# Side-chain swaps in a nanobody against a CheY-like protein

The target is a CheY-like chemotaxis protein from Dyella.

Target sequence: MSAESPNADIGDQQPPRPRVLVVEDQDDVRAILCAMLEELGFEVMSAINADVAHALLAAGGRFDLLLTDVNMPGSFDGAQLAFLAREIDPNMMIVVASGRIDEAAGRLPADLSILRKPFGLEELVAVVGNRRHRPDEQASDVVA

Starting nanobody, numbered sequentially along its chain: EVQLVESGGGLVQAGGSLRLSCVASGISLKNRALAWYRQPPGNERDWVATIFRTRTSYADSVKGRFTVSRDNAKNTLYLQMNSLEPEDTATYYCWDYNDDIWGQGTLVTVSS

Backbone model:
């Protein structure tokens, strides 16, 4: 029986779901984004603005994906949140949602993805599933 | 073209129930993110409920009293409203997130 100890929870056979933090000030859009990410298999937590999201990250919350709107009311916006999140966890995937992609791109950290609002599941899958298309272009070694 | 048409509004006594319908034409609702909103007289439009596939979410003010659902065979979105209060008086709209399409609204009046 001890041989099973490293995976003692095998009986509860639920593989770890990737975790996402959704940051969106509009309740309706936030509910939709959460529903879409749950359909993709994420464990979803949400925040109404960048201040709440930053507090979650600073308190040690860990996520595989941050999905944030760029323009939000609060002490700072989604672009500033993206920089702080990159400092806290350099390996977290960051996707920013914007209705104005051209203006958002110049204010963001390198190697993140930008989605134009509104977007559906297909667009979201394309971004989340294509990590090897990151701007650093080092992912080509993986295909060899 | 996509159209959303709400119906089922009317006058109802406080404590009563009412079911709203939103019939879509020009698209299938099956894979769409859909929502109900309401606009009380003289006020801003408020989010009420969202449905995407089988997942639903509700504003705190209606949670436990309202239920959003969809019948894909009828291409229709529903809002079941129970335990109605005078504060629920509003014009109710359905909304398609994917194309940003609104219905024309249906008026619900809850009398004491």
């Amino acid at each position: 029986m001890s041989a099973e100890s490293p995976n003692a929870d095998i009986g509860d056979q639920q593989p770890p779901r990737p975790r996402v933090l959704v940051v969106e000030d509009q309740d309706d859009v936030r509910a939709i984004l959460c529903a879409m990410l749950e359909e993709l298999g994420f464990e979803v937590m949400s925040a109404i603005n960048a201040d709440v999201a930053h507090a979650l990250l600073a308190a040690g919350g860990r996520f595989d994906l941050l999905l944030t709107d760029v323009n939000m009311p609060g002490s700072f916006d989604g672009a500033q949140l993206a920089f702080l999140a990159r400092e806290i966890d350099p390996n977290m995937m960051i996707v920013v949602a914007s209705g104005r992609i051209d203006e958002a791109a110049g204010r963001l950290p390198a190697d993140l993805s930008i989605l134009r609002k509104p977007f559906g599941l297909e667009e979201l899958v394309a971004v989340v599933g294509n990590r090897r298309h990151r701007p650093d272009e080092q992912a080509s070694d993986v295909v060899a | 073209e996509v159209q959303l048409v709400e119906s089922g509004g009317g006058l109802v006594q406080a404590g009563g129930s009412l079911r709203l319908s939103c019939v879509a034409s020009g698209i299938s609702l099956k894979n769409r993110a859909l929502a109900w909103y309401r606009q009380p007289p003289g006020n801003e439009r408020d989010w009420v409920a969202t449905i995407f596939r089988t997942r639903t979410s509700y504003a705190d003010s209606v949670k436990g009293r309202f239920t959003v659902s969809r019948d894909n065979a009828k291409n229709t979105l529903y809002l079941q409203m129970n335990s109605l209060e005078p504060e629920d008086t509003a014009t109710y709209y359905c909304w398609d997130y994917n194309d940003d399409i609104w219905g024309q609204g249906t008026l619900v009046t809850v009398s004491s």

All structures and binding effects described here are computed predictions, and none has been measured.

## Candidate 1: F52W/R53L/S57T

With F52W/R53L/S57T, predicted binding is far weaker than for the starting design, which remains the baseline. In the binder's CDR2 loop, F52 rests against target A35, M36, E39 and L121, R53 forms a salt bridge with E39, and S57 grazes A31. The candidate cannot be placed reliably on the target. Extra bulk at 52 and the lost charge at 53 are plausible costs, but their effects cannot be separated.

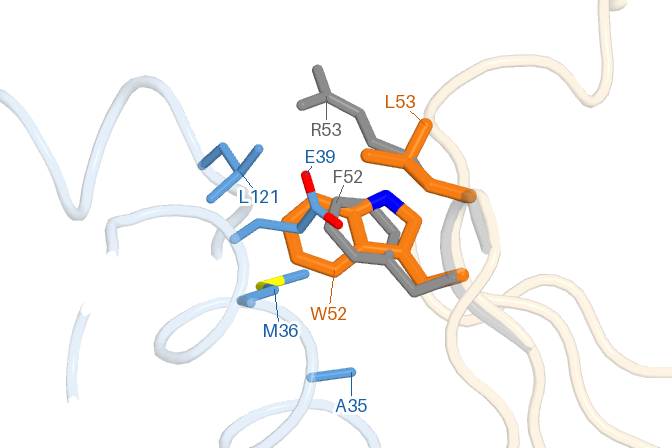
F52W and R53L laid onto the baseline's pose, with old side chains gray, new ones orange, and target A35, M36, E39 and L121 blue. Only one of the repeated predictions is pictured each time, with dashes for its possible hydrogen bonds; a bond that most other predictions lack is treated as absent in the text.

## Candidate 2: Y97L/N98A

The CDR3 pair Y97L/N98A ranks far lower and is dropped. Binder Y97 lies against target I32, M36, P118 and F119 and hydrogen bonds to the F119 backbone, while N98 only brushes P118 and G120. No dependable binding arrangement emerges for the candidate. Leucine is hydrophobic but has neither tyrosine's ring nor its hydroxyl, which may account for part of the loss.

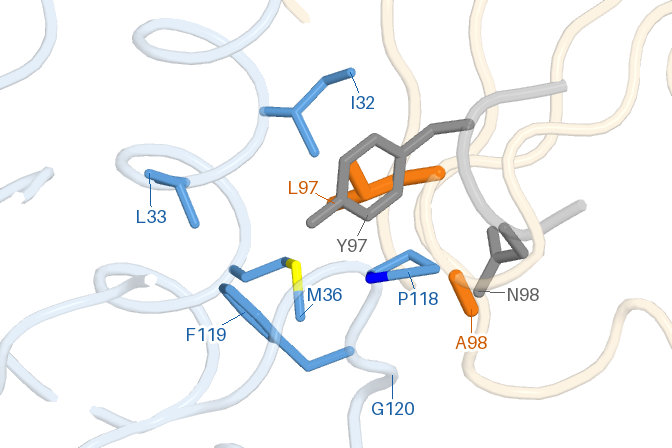
Y97L and N98A beside target I32, M36, P118, F119 and G120.

## Candidate 3: S57I

S57I alone is expected to reduce affinity greatly, so serine stays. This CDR2 residue makes only glancing contact with target A31, and the candidate's position on the target is uncertain. A larger, branched side chain might crowd the interface edge or disturb the loop, but the contacts do not explain so large an effect.

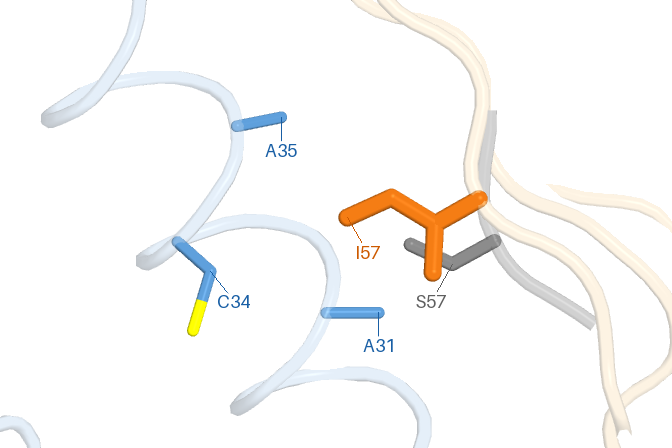
S57I near target A31, C34 and A35.

## Candidate 4: N98S

N98S comes out behind in the prediction and is not kept. Binder N98 sits at the fringe of the interface, just reaching target P118 and G120. Serine is shorter and still polar, so it probably offers this target loop little. With no trustworthy model of the new complex, the cause remains open.

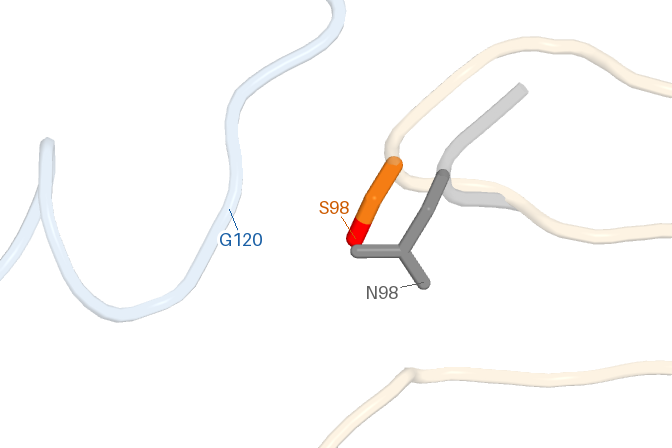
N98S next to target G120.

## Candidate 5: Y97F

Y97F is predicted to be very harmful, and the baseline stands. Phenylalanine preserves the ring that meets target I32, M36, P118 and F119 and removes only the hydroxyl, yet the binder no longer settles into a clear placement. This suggests that the hydrogen bond to the F119 backbone matters, perhaps by fixing the ring's position on an otherwise nonpolar patch.

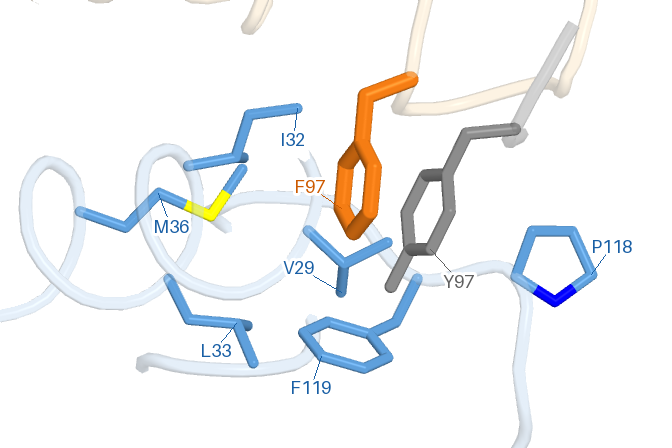
Y97F among target I32, M36, P118 and F119.

## Candidate 6: R55E/W95K/N98L

R55E/W95K/N98L ranks far below the baseline and is discarded. Binder R55, in CDR2, leans on target A35, hydrogen bonds to the E38 backbone and forms salt bridges with E38 and E39. In CDR3, W95 covers target I32, and N98 is peripheral. The new contacts cannot be assigned. Glutamate at 55 would probably repel the acidic pair, and lysine at 95 would put a charge on a hydrophobic surface, but no single swap can be blamed.

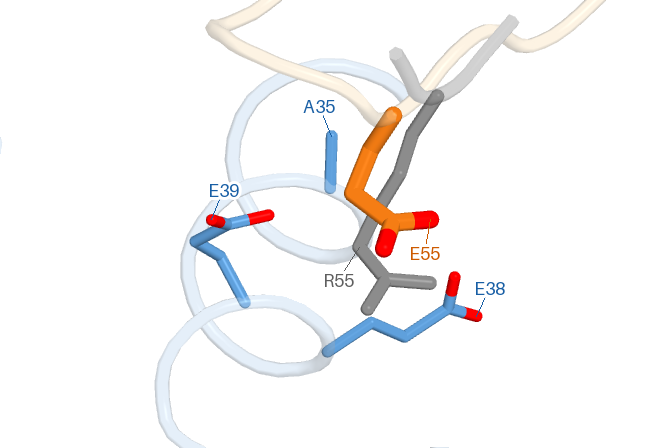
R55E facing target A35, E38 and E39.

## Candidate 7: R53N/R55H

Predicted binding is weaker with R53N/R55H, so both arginines stay. Binder N53 hydrogen bonds to target E39, while H55 touches A35 and E38 and hydrogen bonds to E38. Both positions still reach the target helix, but their salt bridges are gone. The likely cost is the removal of positive charge opposite the glutamates, since asparagine is neutral and histidine mostly so.

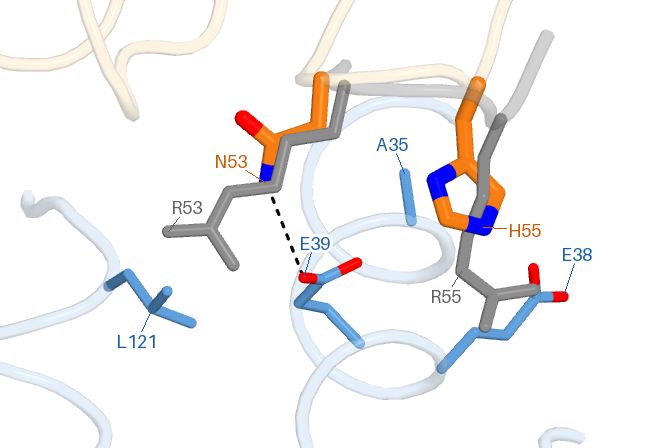
R53N and R55H with target A35, E38, E39 and L121.

## Candidate 8: F52L/N98L

F52L/N98L falls far behind in the prediction and is set aside. Leucine replaces the binder's flat ring against target A35, M36, E39 and L121, and also the amide near P118 and G120. The modelled complex is too uncertain to show how either fits. Poorer packing at 52 is possible, though neither swap is tested alone here.

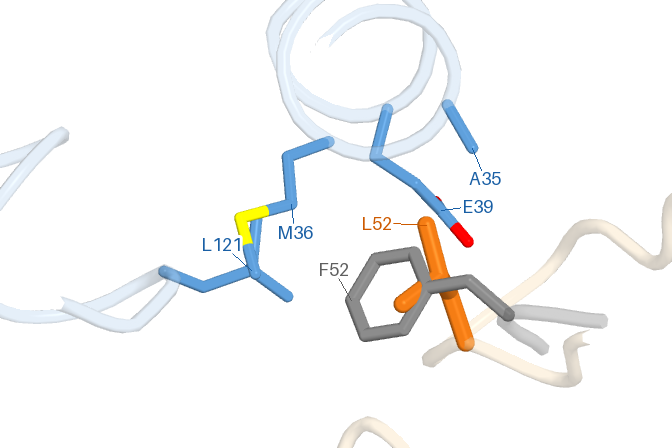
F52L against target A35, M36, E39 and L121.

## Candidate 9: A33G/F52L

A33G/F52L is expected to reduce affinity sharply, leaving the baseline unchanged. Binder A33, in CDR1, touches target I32, and glycine removes its methyl group while making the backbone more flexible. Again no reliable placement is found. F52L is common to this candidate and the previous one, which casts suspicion on leucine at 52 without isolating it.

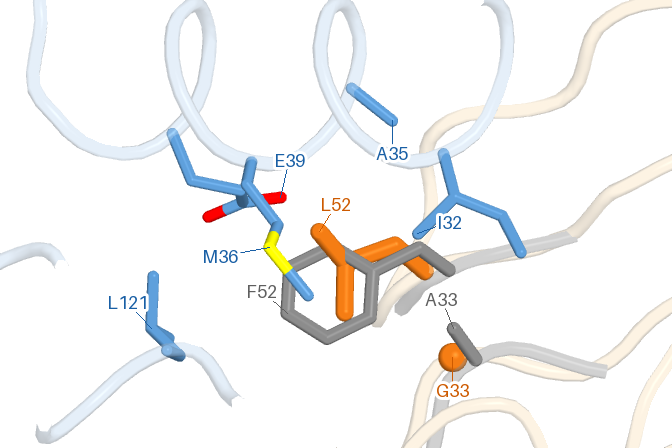
A33G and F52L with target I32, A35, M36, E39 and L121.

## Candidate 10: Y97M

Y97M ranks much lower and is rejected. Methionine could in principle adapt to the nonpolar surface around target I32 and M36, but the candidate has no well-defined bound position. Like leucine and phenylalanine, its side chain cannot donate a hydrogen bond to the F119 backbone, which supports the inference that binder position 97 needs a donor.

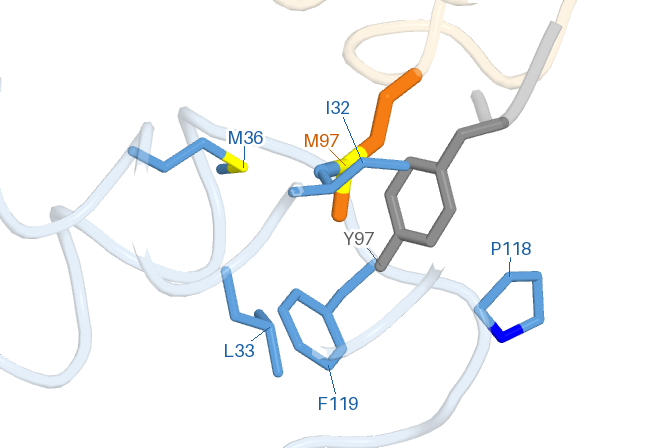
Y97M near target I32, M36, P118 and F119.

## Candidate 11: R53Q

R53Q is predicted to be harmful and is not carried forward. Glutamine is long and polar but uncharged, so it cannot reproduce the salt bridge from binder R53 to target E39. That loss is a reasonable explanation, although the prediction leaves unclear whether glutamine finds a substitute contact.

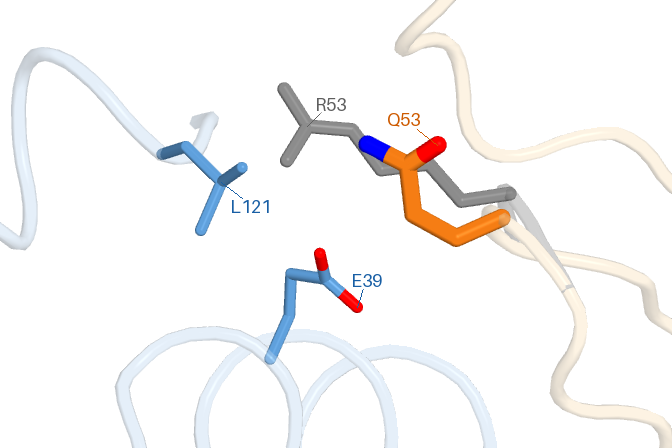
R53Q beside target E39 and L121.

## Candidate 12: R53N/Y97W

Predicted binding is stronger with R53N/Y97W, which becomes the baseline. Binder N53 trades the salt bridge with target E39 for a hydrogen bond. W97 keeps the hydrogen bond to the target's F119 backbone, still lies against I32 and P118, and newly reaches V29 and K117.

Tryptophan offers a donor, its indole NH, on a broader ring system than tyrosine's, which fits the pattern at 97. Its wider reach may outweigh the lost charge at 53, but the gain belongs to the pair.

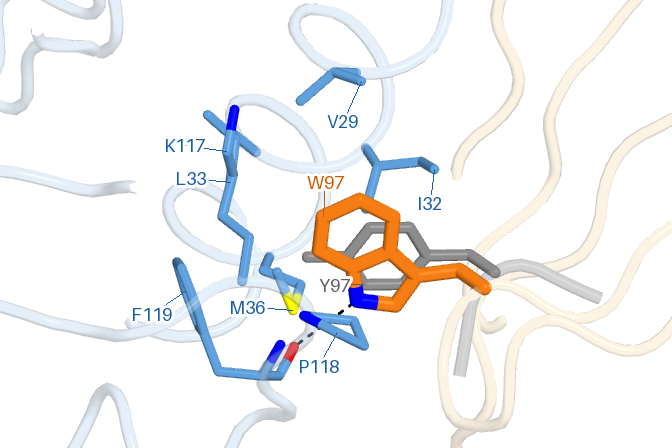
Y97W among target V29, I32, M36, K117, P118 and F119.

## Candidate 13: T50V/F52M/T54R

The CDR2 swaps T50V/F52M/T54R come out ahead in the prediction, and all three join the baseline. Binder V50 meets target I32 as threonine does, with a methyl in place of the hydroxyl, which may suit that nonpolar neighbour. M52 retains phenylalanine's contacts with target A35, M36, E39 and L121. Position 54 has no consistent target contact before or after, and binder A33 loses its contact with I32. These contacts do not reveal which swap supplies the gain.

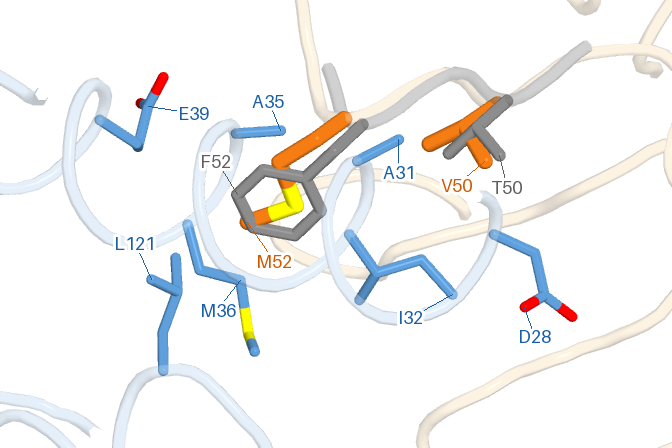
T50V and F52M with target A31, I32, A35, M36, E39 and L121.

## Candidate 14: N31G/S57A/W97Y

N31G/S57A/W97Y ranks far lower, so the baseline remains candidate 13. Glycine removes the CDR1 side chain that now rests on target L121, and alanine removes the S57 hydroxyl near target A31. Tyrosine shrinks the ring that spans target V29, I32, M36, K117, P118 and F119 in this baseline. No convincing complex results. Since tyrosine can still donate a hydrogen bond, the loss may reflect reduced packing, altered loop shape or both.

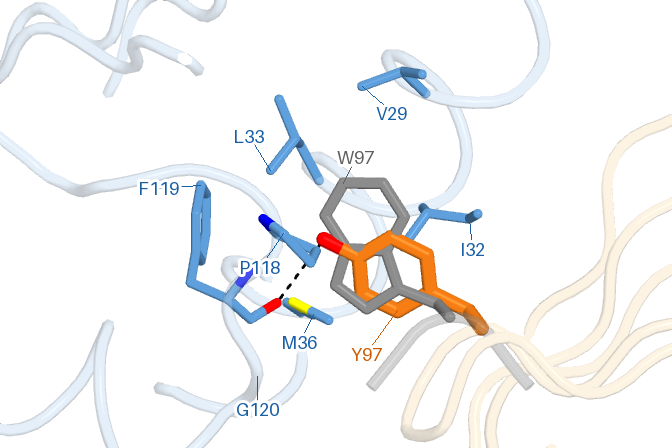
W97Y beside target V29, I32, M36, P118 and F119.

## Candidate 15: N98L

N98L on its own is expected to enhance affinity and enters the baseline. Where asparagine only skims target P118, G120 and L121, leucine sits against F119 and G120. A nonpolar side chain probably covers this loop better than a small polar one, consistent with the lower rank of N98S. The same swap appears in candidates 6 and 8, where the accompanying swaps or the earlier baseline may have hidden its benefit.

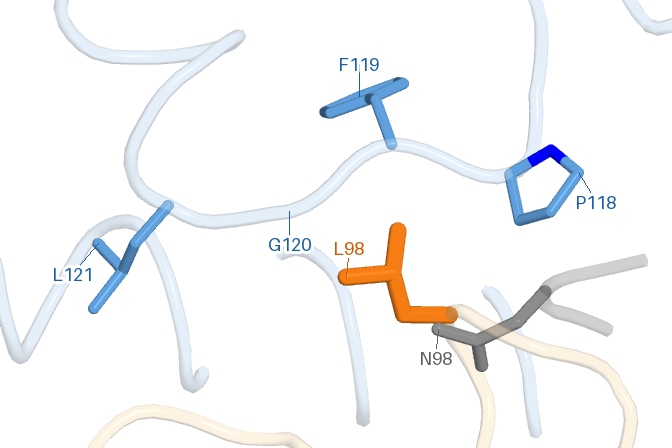
N98L along target P118, F119, G120 and L121.

## Candidate 16: M52V/R55H/L98I

M52V/R55H/L98I is predicted to be harmless, ranking about level with the baseline, and is not adopted. Binder V52 touches the same target residues as methionine. H55 lies against target A35, E38 and E39 but lacks arginine's hydrogen bond to the E38 backbone and salt bridge with E39. I98 keeps target F119 and G120 and adds P118. Each swap may be nearly neutral, or gains and losses may cancel.

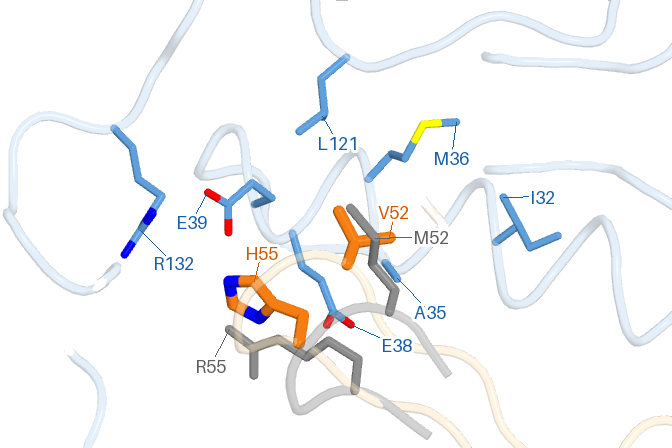
M52V and R55H with target A35, M36, E38, E39 and L121.

## The final design and what the target wants

The best design is candidate 15, which carries T50V/F52M/R53N/T54R/Y97W/N98L. It ranks far higher than the start, and its interface is predicted with confidence.

Final sequence: EVQLVESGGGLVQAGGSLRLSCVASGISLKNRALAWYRQPPGNERDWVAVIMNRRTSYADSVKGRFTVSRDNAKNTLYLQMNSLEPEDTATYYCWDWLDDIWGQGTLVTVSS

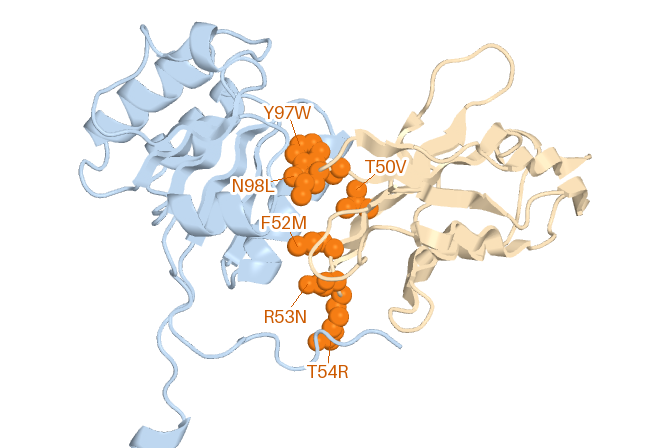
The whole final complex, with the target pale blue, the binder pale orange and side chains that differ from the start as orange spheres.

The predictions favor a large aromatic hydrogen bond donor at binder position 97, where it spans the target's helix and loop and bonds to the F119 backbone. Tryptophan fills this role in the best design. Beside it, position 98 favors leucine against target F119 and G120, with isoleucine tolerated in combination.

Along the target helix, the favored binder presents nonpolar V50 and W95 to I32, and M52 to A35, M36 and nearby L121. Valine is tolerated at 52 in combination, whereas leucine and tryptophan appear there only in much lower-ranked candidates. Opposite target E38 and E39, the predictions favor positive or hydrogen bonding side chains, here N53 and R55. Binder N31 also touches target L121. In the framework, Y37 hydrogen bonds to target D28 and W47 covers D27, D28 and A31, though neither is varied.

The predictions argue against removing the donor at 97, placing isoleucine at 57, or using serine at 98 or glutamine at 53. An acid at 55, a charge at 95 and glycine at 31 or 33 also look unfavorable, although that evidence comes only from combined swaps.